User: What surface does this nanobody cover on its target, a hotdog fold thioesterase from Natronoglycomyces albus?

Target: MSAGALGKWMGIDAIRADSTGSEARMPVEGNTQPYGLLHGGATAALCETVGSVSAMLHAGPGKIAVGVDLNITHHRPVMDGYIVAKATAAHLGRTSAVYEIVVTTEEEGKRVATARLSCTIMPDPTA

Starting nanobody: QVQLVESGGGPVEAGGSLRLSCAASGRDIDLYILAWFRQAPGKEREFLSVLILKSGRASIADSVKGRFTMSRDPAKITVYLQMNGLKPEDTAVYYCAAGSIFFYPREPTEEDVDDWGQGTQVTVSS

Predicted complex (target, then binder):
């Protein structure tokens, strides 16, 4: 599956990527529902993306991280500009990783969404 | 933006080996995945391998698995493609490519690439 094409279409820009957390931004433009508000599914995809990169870096070579649960609560509608998602590790274990993600507007820092991504870590079946 | 400079190409006899190098530079280089592609005359660019610069994690296309290996300099910002058992059909221009750490699948396509190198010619004779 070409996950890269979807991410480029959504306009996701990387800011930071580490096993302890990652950060990225995404424009509202191009990611709206029919009435011009940022689509909640796009926000969720951004959250999954930033959490999954950190989980993959935590797992390291020879292992993979597989998402188990994404929980997201949407707080604020957004009509323009960029949103920023910041993932921070809540738990970094040998077989699991959990990240908390906060989404804010870039310009004013208003909270848009709160999410949590839980991953399981397992040996890479293609190794 | 990342600047990529390939080297190490040239003529080689069938069965021989070459090691290609790609020197990467630019801001926030840690946020990039580096890949090797090749383009034979009259064909589209073909994915060969990808490496996550930050972790050293790599994968290689099935078509060259067992013959080609991708690696990085432990000091970072240089990646290598080791090519063994070369065949005339490996004749191509080899490109280093860079894309976002967030979107690179196991087998990136041209559309996933943000920056390309100029390419280095590999010519395998019988």
């Amino acid at each position: 599956m070409s996950a890269g094409a979807l991410g480029k279409w959504m306009g996701i820009d990387a800011i930071r990527a580490d096993s302890t957390g990652s950060e990225a931004r995404m424009p509202v433009e191009g990611n709206t529902q029919p009435y011009g508000l940022l689509h909640g599914g796009a926000t969720a995809a951004l959250c999954e993306t930033v959490g999954s990169v950190s989980a993959m870096l935590h797992a390291g070579p020879g292992k993979i991280a597989v998402g188990v649960d994404l929980n997201i609560t949407h707080h604020r509608p957004v009509m323009d500009g960029y949103i920023v998602a910041k993932a921070t590790a809540a738990h970094l274990g040998r077989t699991s990783a959990v990240y908390e993600i906060v989404v804010t507007t870039e310009e004013e820092g208003k909270r848009v969404a709160t999410a949590r991504l839980s991953c399981t870590i397992m040996p890479d079946p293609t190794a | 933006q990342v600047q990529l400079v390939e080297s190490g190409g040239g003529p080689v006899e069938a069965g021989g080996s070459l090691r290609l190098s790609c020197a990467a530079s630019g801001r926030d280089i840690d946020l990039y995945i580096l890949a090797w592609f090749r383009q034979a005359p009259g064909k589209e660019r073909e994915f060969l391998s990808v490496l996550i610069l930050k972790s050293g994690r790599a994968s290689i296309a099935d078509s060259v698995k067992g013959r080609f290996t991708m690696s990085r300099d432990p000091a970072k910002i240089t990646v290598y493609l080791q090519m063994n058992g070369l065949k005339p059909e490996d004749t191509a221009v080899y490109y280093c490519a860079a894309g976002s750490i967030f979107f690179y699948p196991r087998e990136p396509t041209e559309e996933d690439v943000d920056d390309w190198g100029q390419g280095t010619q590999v010519t395998v004779s019988s």

Expert: It covers a largely hydrophobic patch of helices and strands, edged with charged residues. Structures and outcomes here are a model's predictions, not laboratory measurements. Nanobody numbering is sequential, and the residues it contacts are the target's.

User: In CDR3, Phe103 rests against target Gly4, Gly7 and Ile12, while Asp112 contacts Gly4 and hydrogen-bonds to Ala5's backbone. How would you categorise F103Y with D112A?

Expert: As affinity-enhancing, by prediction, so this becomes the current lead. Tyr103 meets Gly7 and Lys8 and hydrogen-bonds to Ile12's backbone, while Ala112 only grazes the target. The added hydroxyl may help, though neither mutation is isolated.

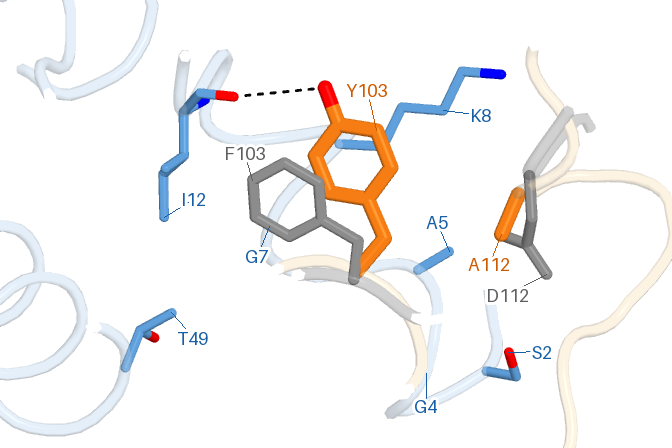
F103Y and D112A near target Gly4, Lys8 and Ile12, with old side chains gray, new ones orange and target residues blue. Throughout, dashed lines are the polar contacts of just the one model drawn; the description keeps to bonds found in a majority of the models.

User: Ser55 in CDR2 brushes target Leu57 and Pro61; Ile101 in CDR3 lies against Ala17, Val53, Met56 and Leu57. After S55G and I101V, how well does it bind?

Expert: Less well than the current lead, the model predicts. Gly55 just brushes Pro61, and Val101 keeps only Val53. Valine probably underfills this hydrophobic patch, although glycine may also loosen the loop.

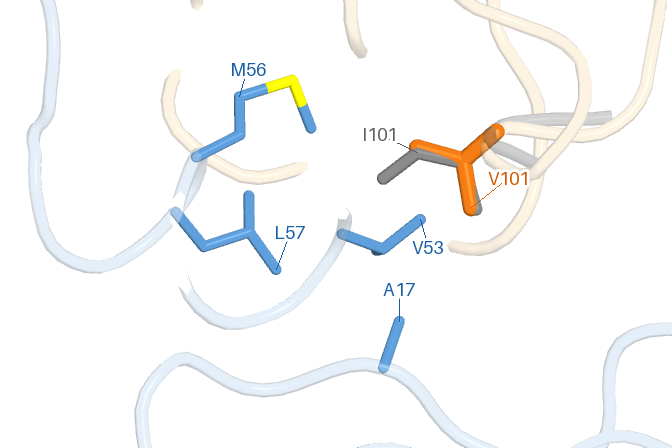
I101V beside target Ala17, Val53, Met56 and Leu57.

User: Lys54 in CDR2 salt-bridges target Asp18 and hydrogen-bonds to Ala17's backbone; Tyr103 bonds to Ile12. Do K54A and Y103N improve binding?

Expert: No, predicted binding falls sharply. Ala54 makes neither bond. Asn103 finds the backbone of Gly4 and Lys8 instead of Ile12, which apparently cannot offset losing both a charge and a ring.

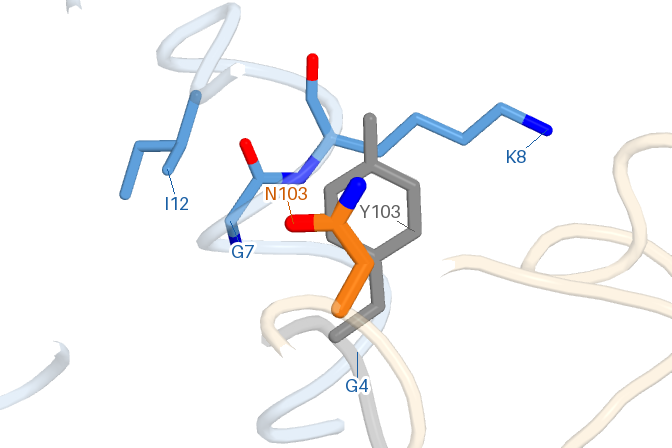
Y103N beside target Gly4, Gly7, Lys8 and Ile12.

User: Arg57 in CDR2 bonds to the target's Gly60 and Lys63 backbone and pairs with Asp124. Is binding worse with R57P plus Y103T, which replaces the ring against Gly7 and Lys8?

Expert: Yes, it is predicted to be far worse. Pro57 trades those bonds for contact with Met56 and Ile64, and Thr103 sits against Gly4, Gly7 and Lys8 without reaching Ile12. Proline's rigidity or the missing ring could be responsible.

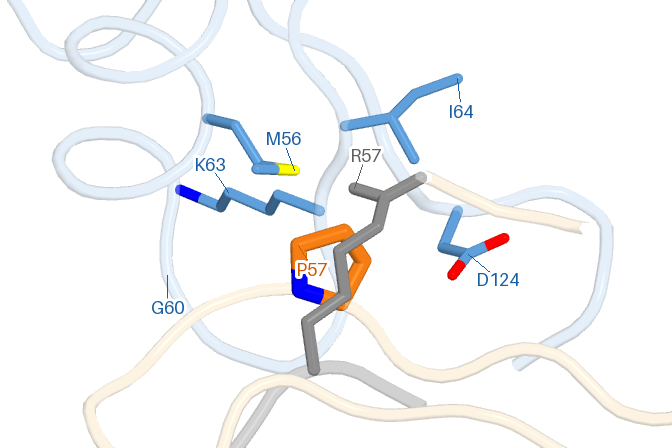
R57P near target Met56, Lys63 and Asp124, with the old binder overlaid on the new pose.

User: In CDR3, Phe102 nestles among target Ile12, Ala14, Ala24, Val50 and Val53; Arg106 bonds to Asp124 and Thr126. Which category fits F102R with R106Y?

Expert: Strongly affinity-reducing, by prediction. The model cannot place this candidate reliably, so its contacts are unknown. Burying a charge in a hydrophobic pocket is probably costly, and tyrosine cannot form arginine's salt bridge.

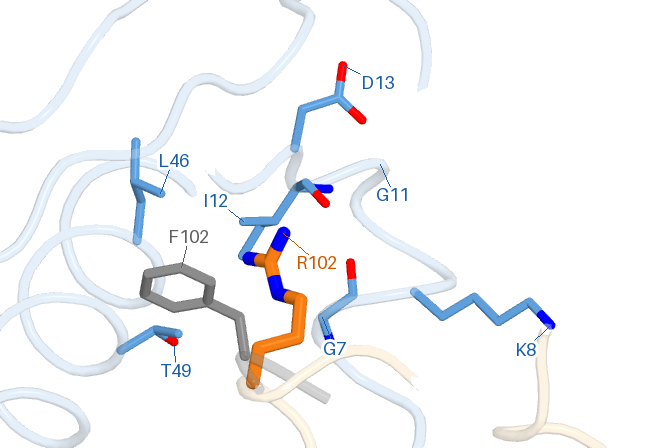
F102R near target Ile12, Leu46 and Thr49, with the variant overlaid on the earlier design's pose.

User: Pro105 in CDR3 only skims target Met56. How is binding after P105S?

Expert: Probably better, and this candidate becomes the current lead. Ser105 merely skims Ser2, so contacts don't explain the gain. Removing proline's constraint may let the loop settle.

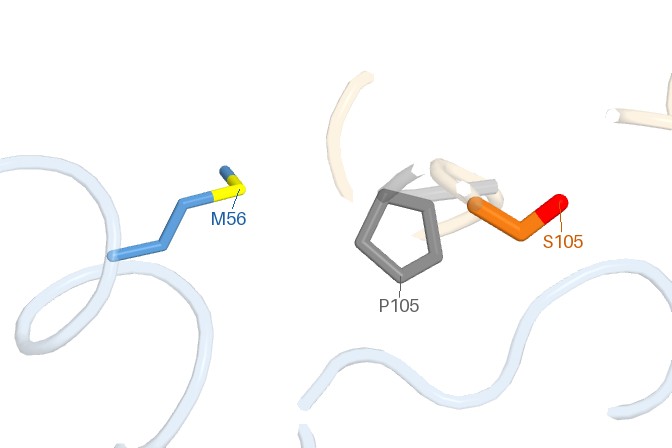
P105S near target Met56.

User: Ser100 in CDR3 grazes target Ala14, and Tyr103 still bonds to Ile12. Do S100Y and Y103L help?

Expert: No, predicted binding drops steeply. Tyr100 rests on Ala14, and Leu103 contacts Gly4, Gly7 and Lys8 but cannot make the hydrogen bond. That loss may matter, as may the added bulk at 100.

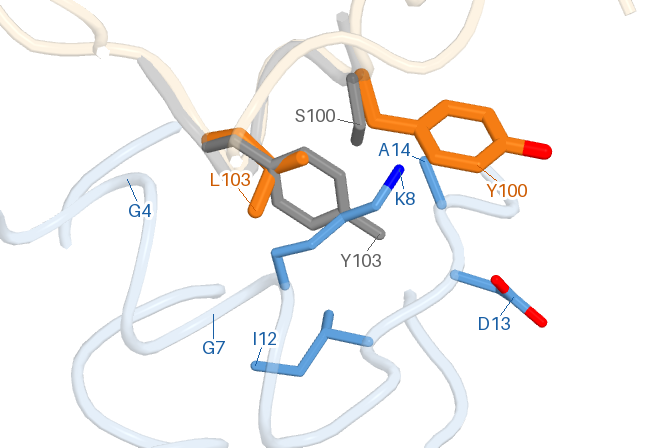
S100Y and Y103L near target Gly7, Lys8, Ile12 and Ala14.

User: Lys54 holds target Ala17 and Asp18; Tyr104 in CDR3 lies on Met56 and bonds through its backbone to Ser2. Is binding worse with K54A and Y104N?

Expert: Yes, the prediction is worse. Ala54 contacts only Leu57, and Asn104 hardly reaches Gly4. Losing the salt bridge and the cover over Met56 could both contribute.

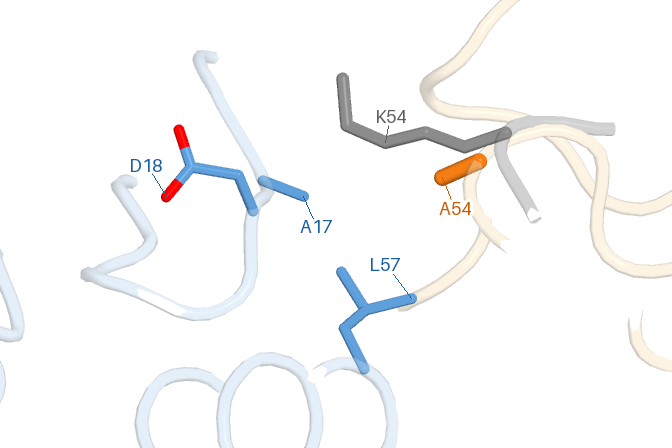
K54A beside target Ala17, Asp18 and Leu57.

User: How would you classify K54Y alone, replacing the lysine bonded to target Ala17 and Asp18?

Expert: As strongly affinity-reducing in the model. Tyr54 leans on Asp18 and Leu57 but makes neither bond, suggesting that bulk cannot replace lysine's charged tip.

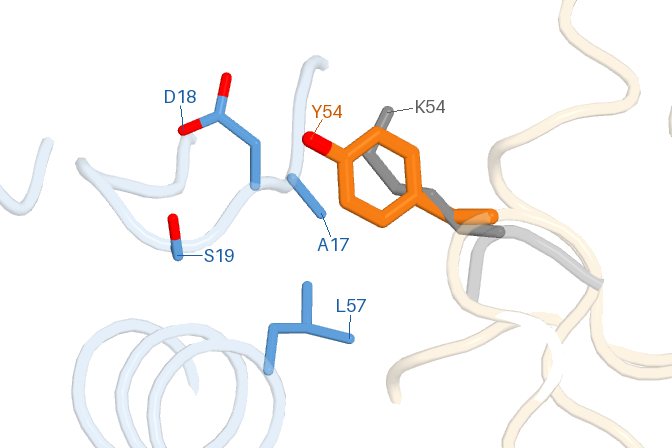
K54Y beside target Ala17, Asp18 and Leu57.

User: Asp114 in CDR3 salt-bridges target Lys8. How well does it bind after D114W?

Expert: Probably less well than the current lead. Trp114 finds no lasting contact, and the binder's Tyr103 and Val113 also lose Lys8. The acid seems to hold that lysine in position for its neighbours.

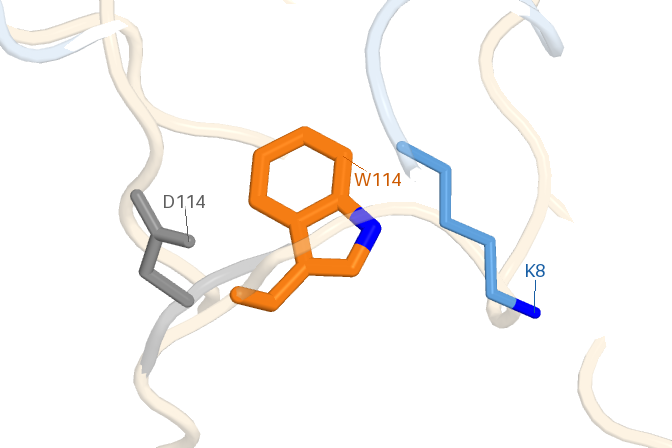
D114W near target Lys8.

User: Ser100 lightly touches target Ala14, while Tyr104 contacts Met56 and Ser2. Do S100V and Y104I strengthen binding?

Expert: No, predicted binding is much weaker, with no trustworthy placement to inspect. Both new residues branch close to the backbone, which might distort CDR3.

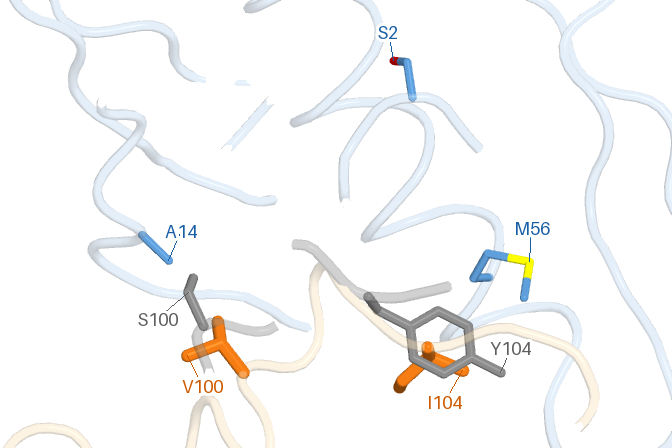
S100V and Y104I near target Ser2, Ala14 and Met56.

User: Leu31 in CDR1 covers target Ala14, Arg16 and Ala17; Arg57 bonds to Gly60 and Lys63. Do L31I and R57E weaken binding?

Expert: Yes, greatly, according to the prediction. Ile31 loses Ala17, as does the hydrogen bond from the binder's Lys54. Glu57 contacts Pro61 but sits near target Asp124, so repulsion probably adds to the cost.

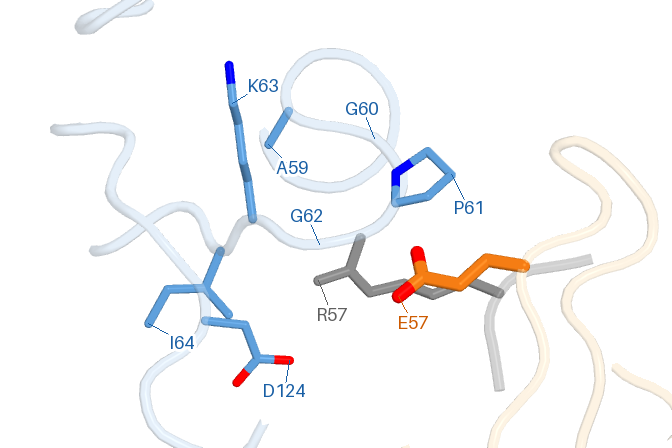
R57E near target Pro61, Lys63 and Asp124.

User: Tyr103 bonds to target Ile12, and Val113's backbone to Lys8. Which category fits Y103W with V113L?

Expert: Affinity-reducing, as modelled. Trp103 touches Gly7, Lys8 and Ile12 without the hydrogen bond, and Leu113 loses contact. The binder's Ile101 and Phe102 also shed contacts, perhaps because the larger ring shifts the loop.

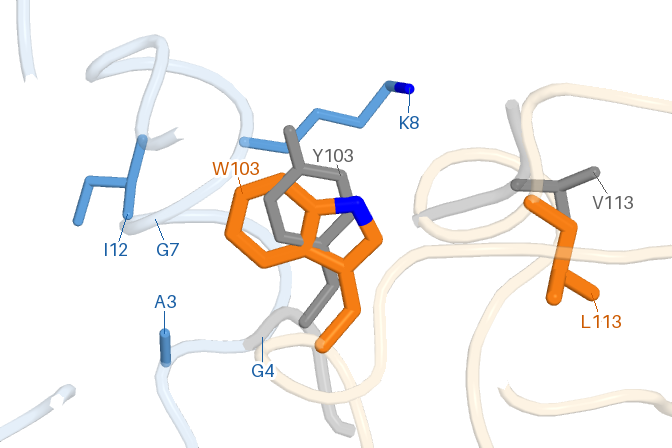
Y103W and V113L near target Gly7, Lys8 and Ile12.

User: Back to Lys54 and its bonds to target Ala17 and Asp18: how is binding after K54H?

Expert: Probably far worse. His54 contacts only Leu57. Shorter and mostly uncharged, histidine seems unable to do lysine's job.

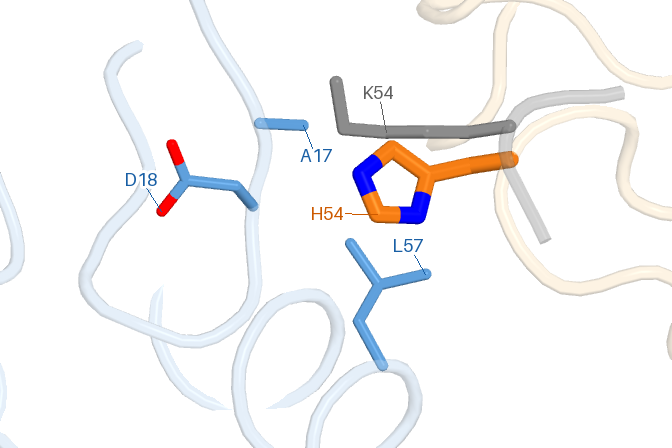
K54H beside target Ala17, Asp18 and Leu57.

User: Arg57 bonds to target Gly60 and Lys63, while Pro108 in CDR3 has no consistent contact. Do R57G and P108F improve binding?

Expert: Yes, predicted binding rises, making this the current lead. Gly57 just skims Pro61 and Phe108 stays off the target, but the binder's Tyr103 now also rests against Gly4 and Ile12. The benefit may come indirectly through loop shape, from either mutation.

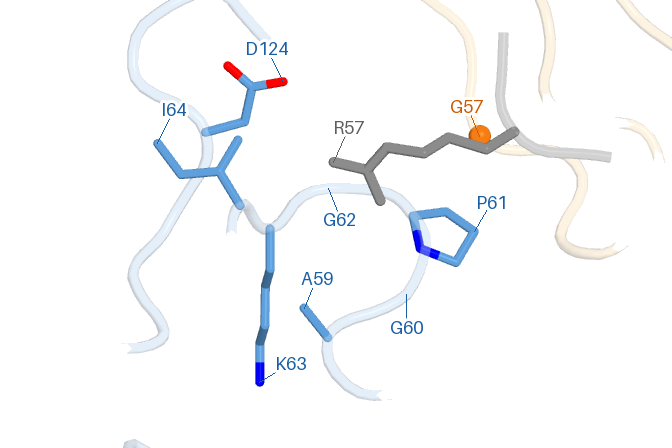
R57G near target Gly60, Pro61 and Lys63.

User: Tyr104 lies on target Met56. Is binding worse after Y104D?

Expert: Yes, it is expected to be worse than the current lead's. Asp104 contacts Gly4 instead, and the binder's Tyr103 loses Ile12, hydrogen bond included. The ring at 104 probably both covers the methionine and steadies its neighbour.

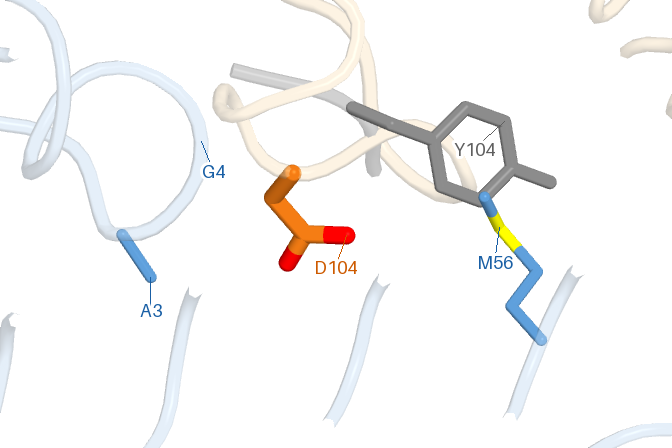
Y104D near target Gly4 and Met56.

User: Which design is best overall?

Expert: The one carrying F103Y, D112A, P105S, R57G and P108F. It is predicted to bind far better than the start, with a confidently modelled interface.

Final nanobody: QVQLVESGGGPVEAGGSLRLSCAASGRDIDLYILAWFRQAPGKEREFLSVLILKSGGASIADSVKGRFTMSRDPAKITVYLQMNGLKPEDTAVYYCAAGSIFYYSREFTEEAVDDWGQGTQVTVSS

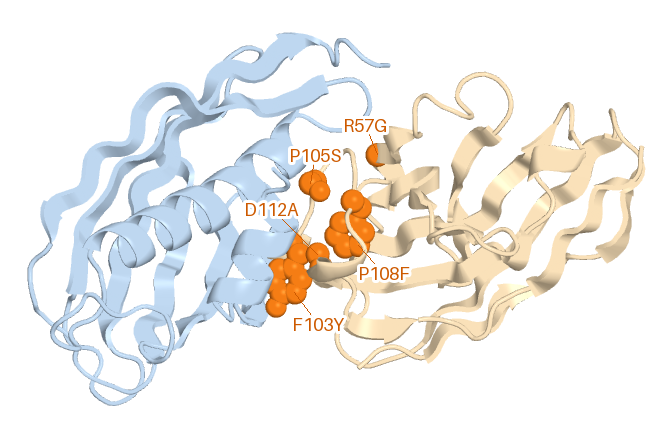
The final complex, with the target pale blue, the binder pale orange and side chains that differ from the start as orange spheres.

User: So what does this target want from a binder?

Expert: The predictions favor a hydrophobic CDR3 core: Ile101 against target Val53 and Leu57, Phe102 in the pocket around Val50, Tyr103 bonding to Ile12's backbone, and Tyr104 over Met56. Around it they favor complementary charges, with the binder's Lys54 facing Asp18, Asp114 facing Lys8 and Arg106 facing Asp124. Serine is preferred to proline at binder position 105, and arginine is dispensable at 57, at least with Gly57 and Phe108 together.

The clearest things to avoid, each tested alone, are replacing Lys54, swapping Asp114 for tryptophan and putting aspartate at 104. Paired mutations also argue, less firmly, against shrinking 101, charging 102, replacing Tyr103, enlarging 100, or placing proline or an acid at 57.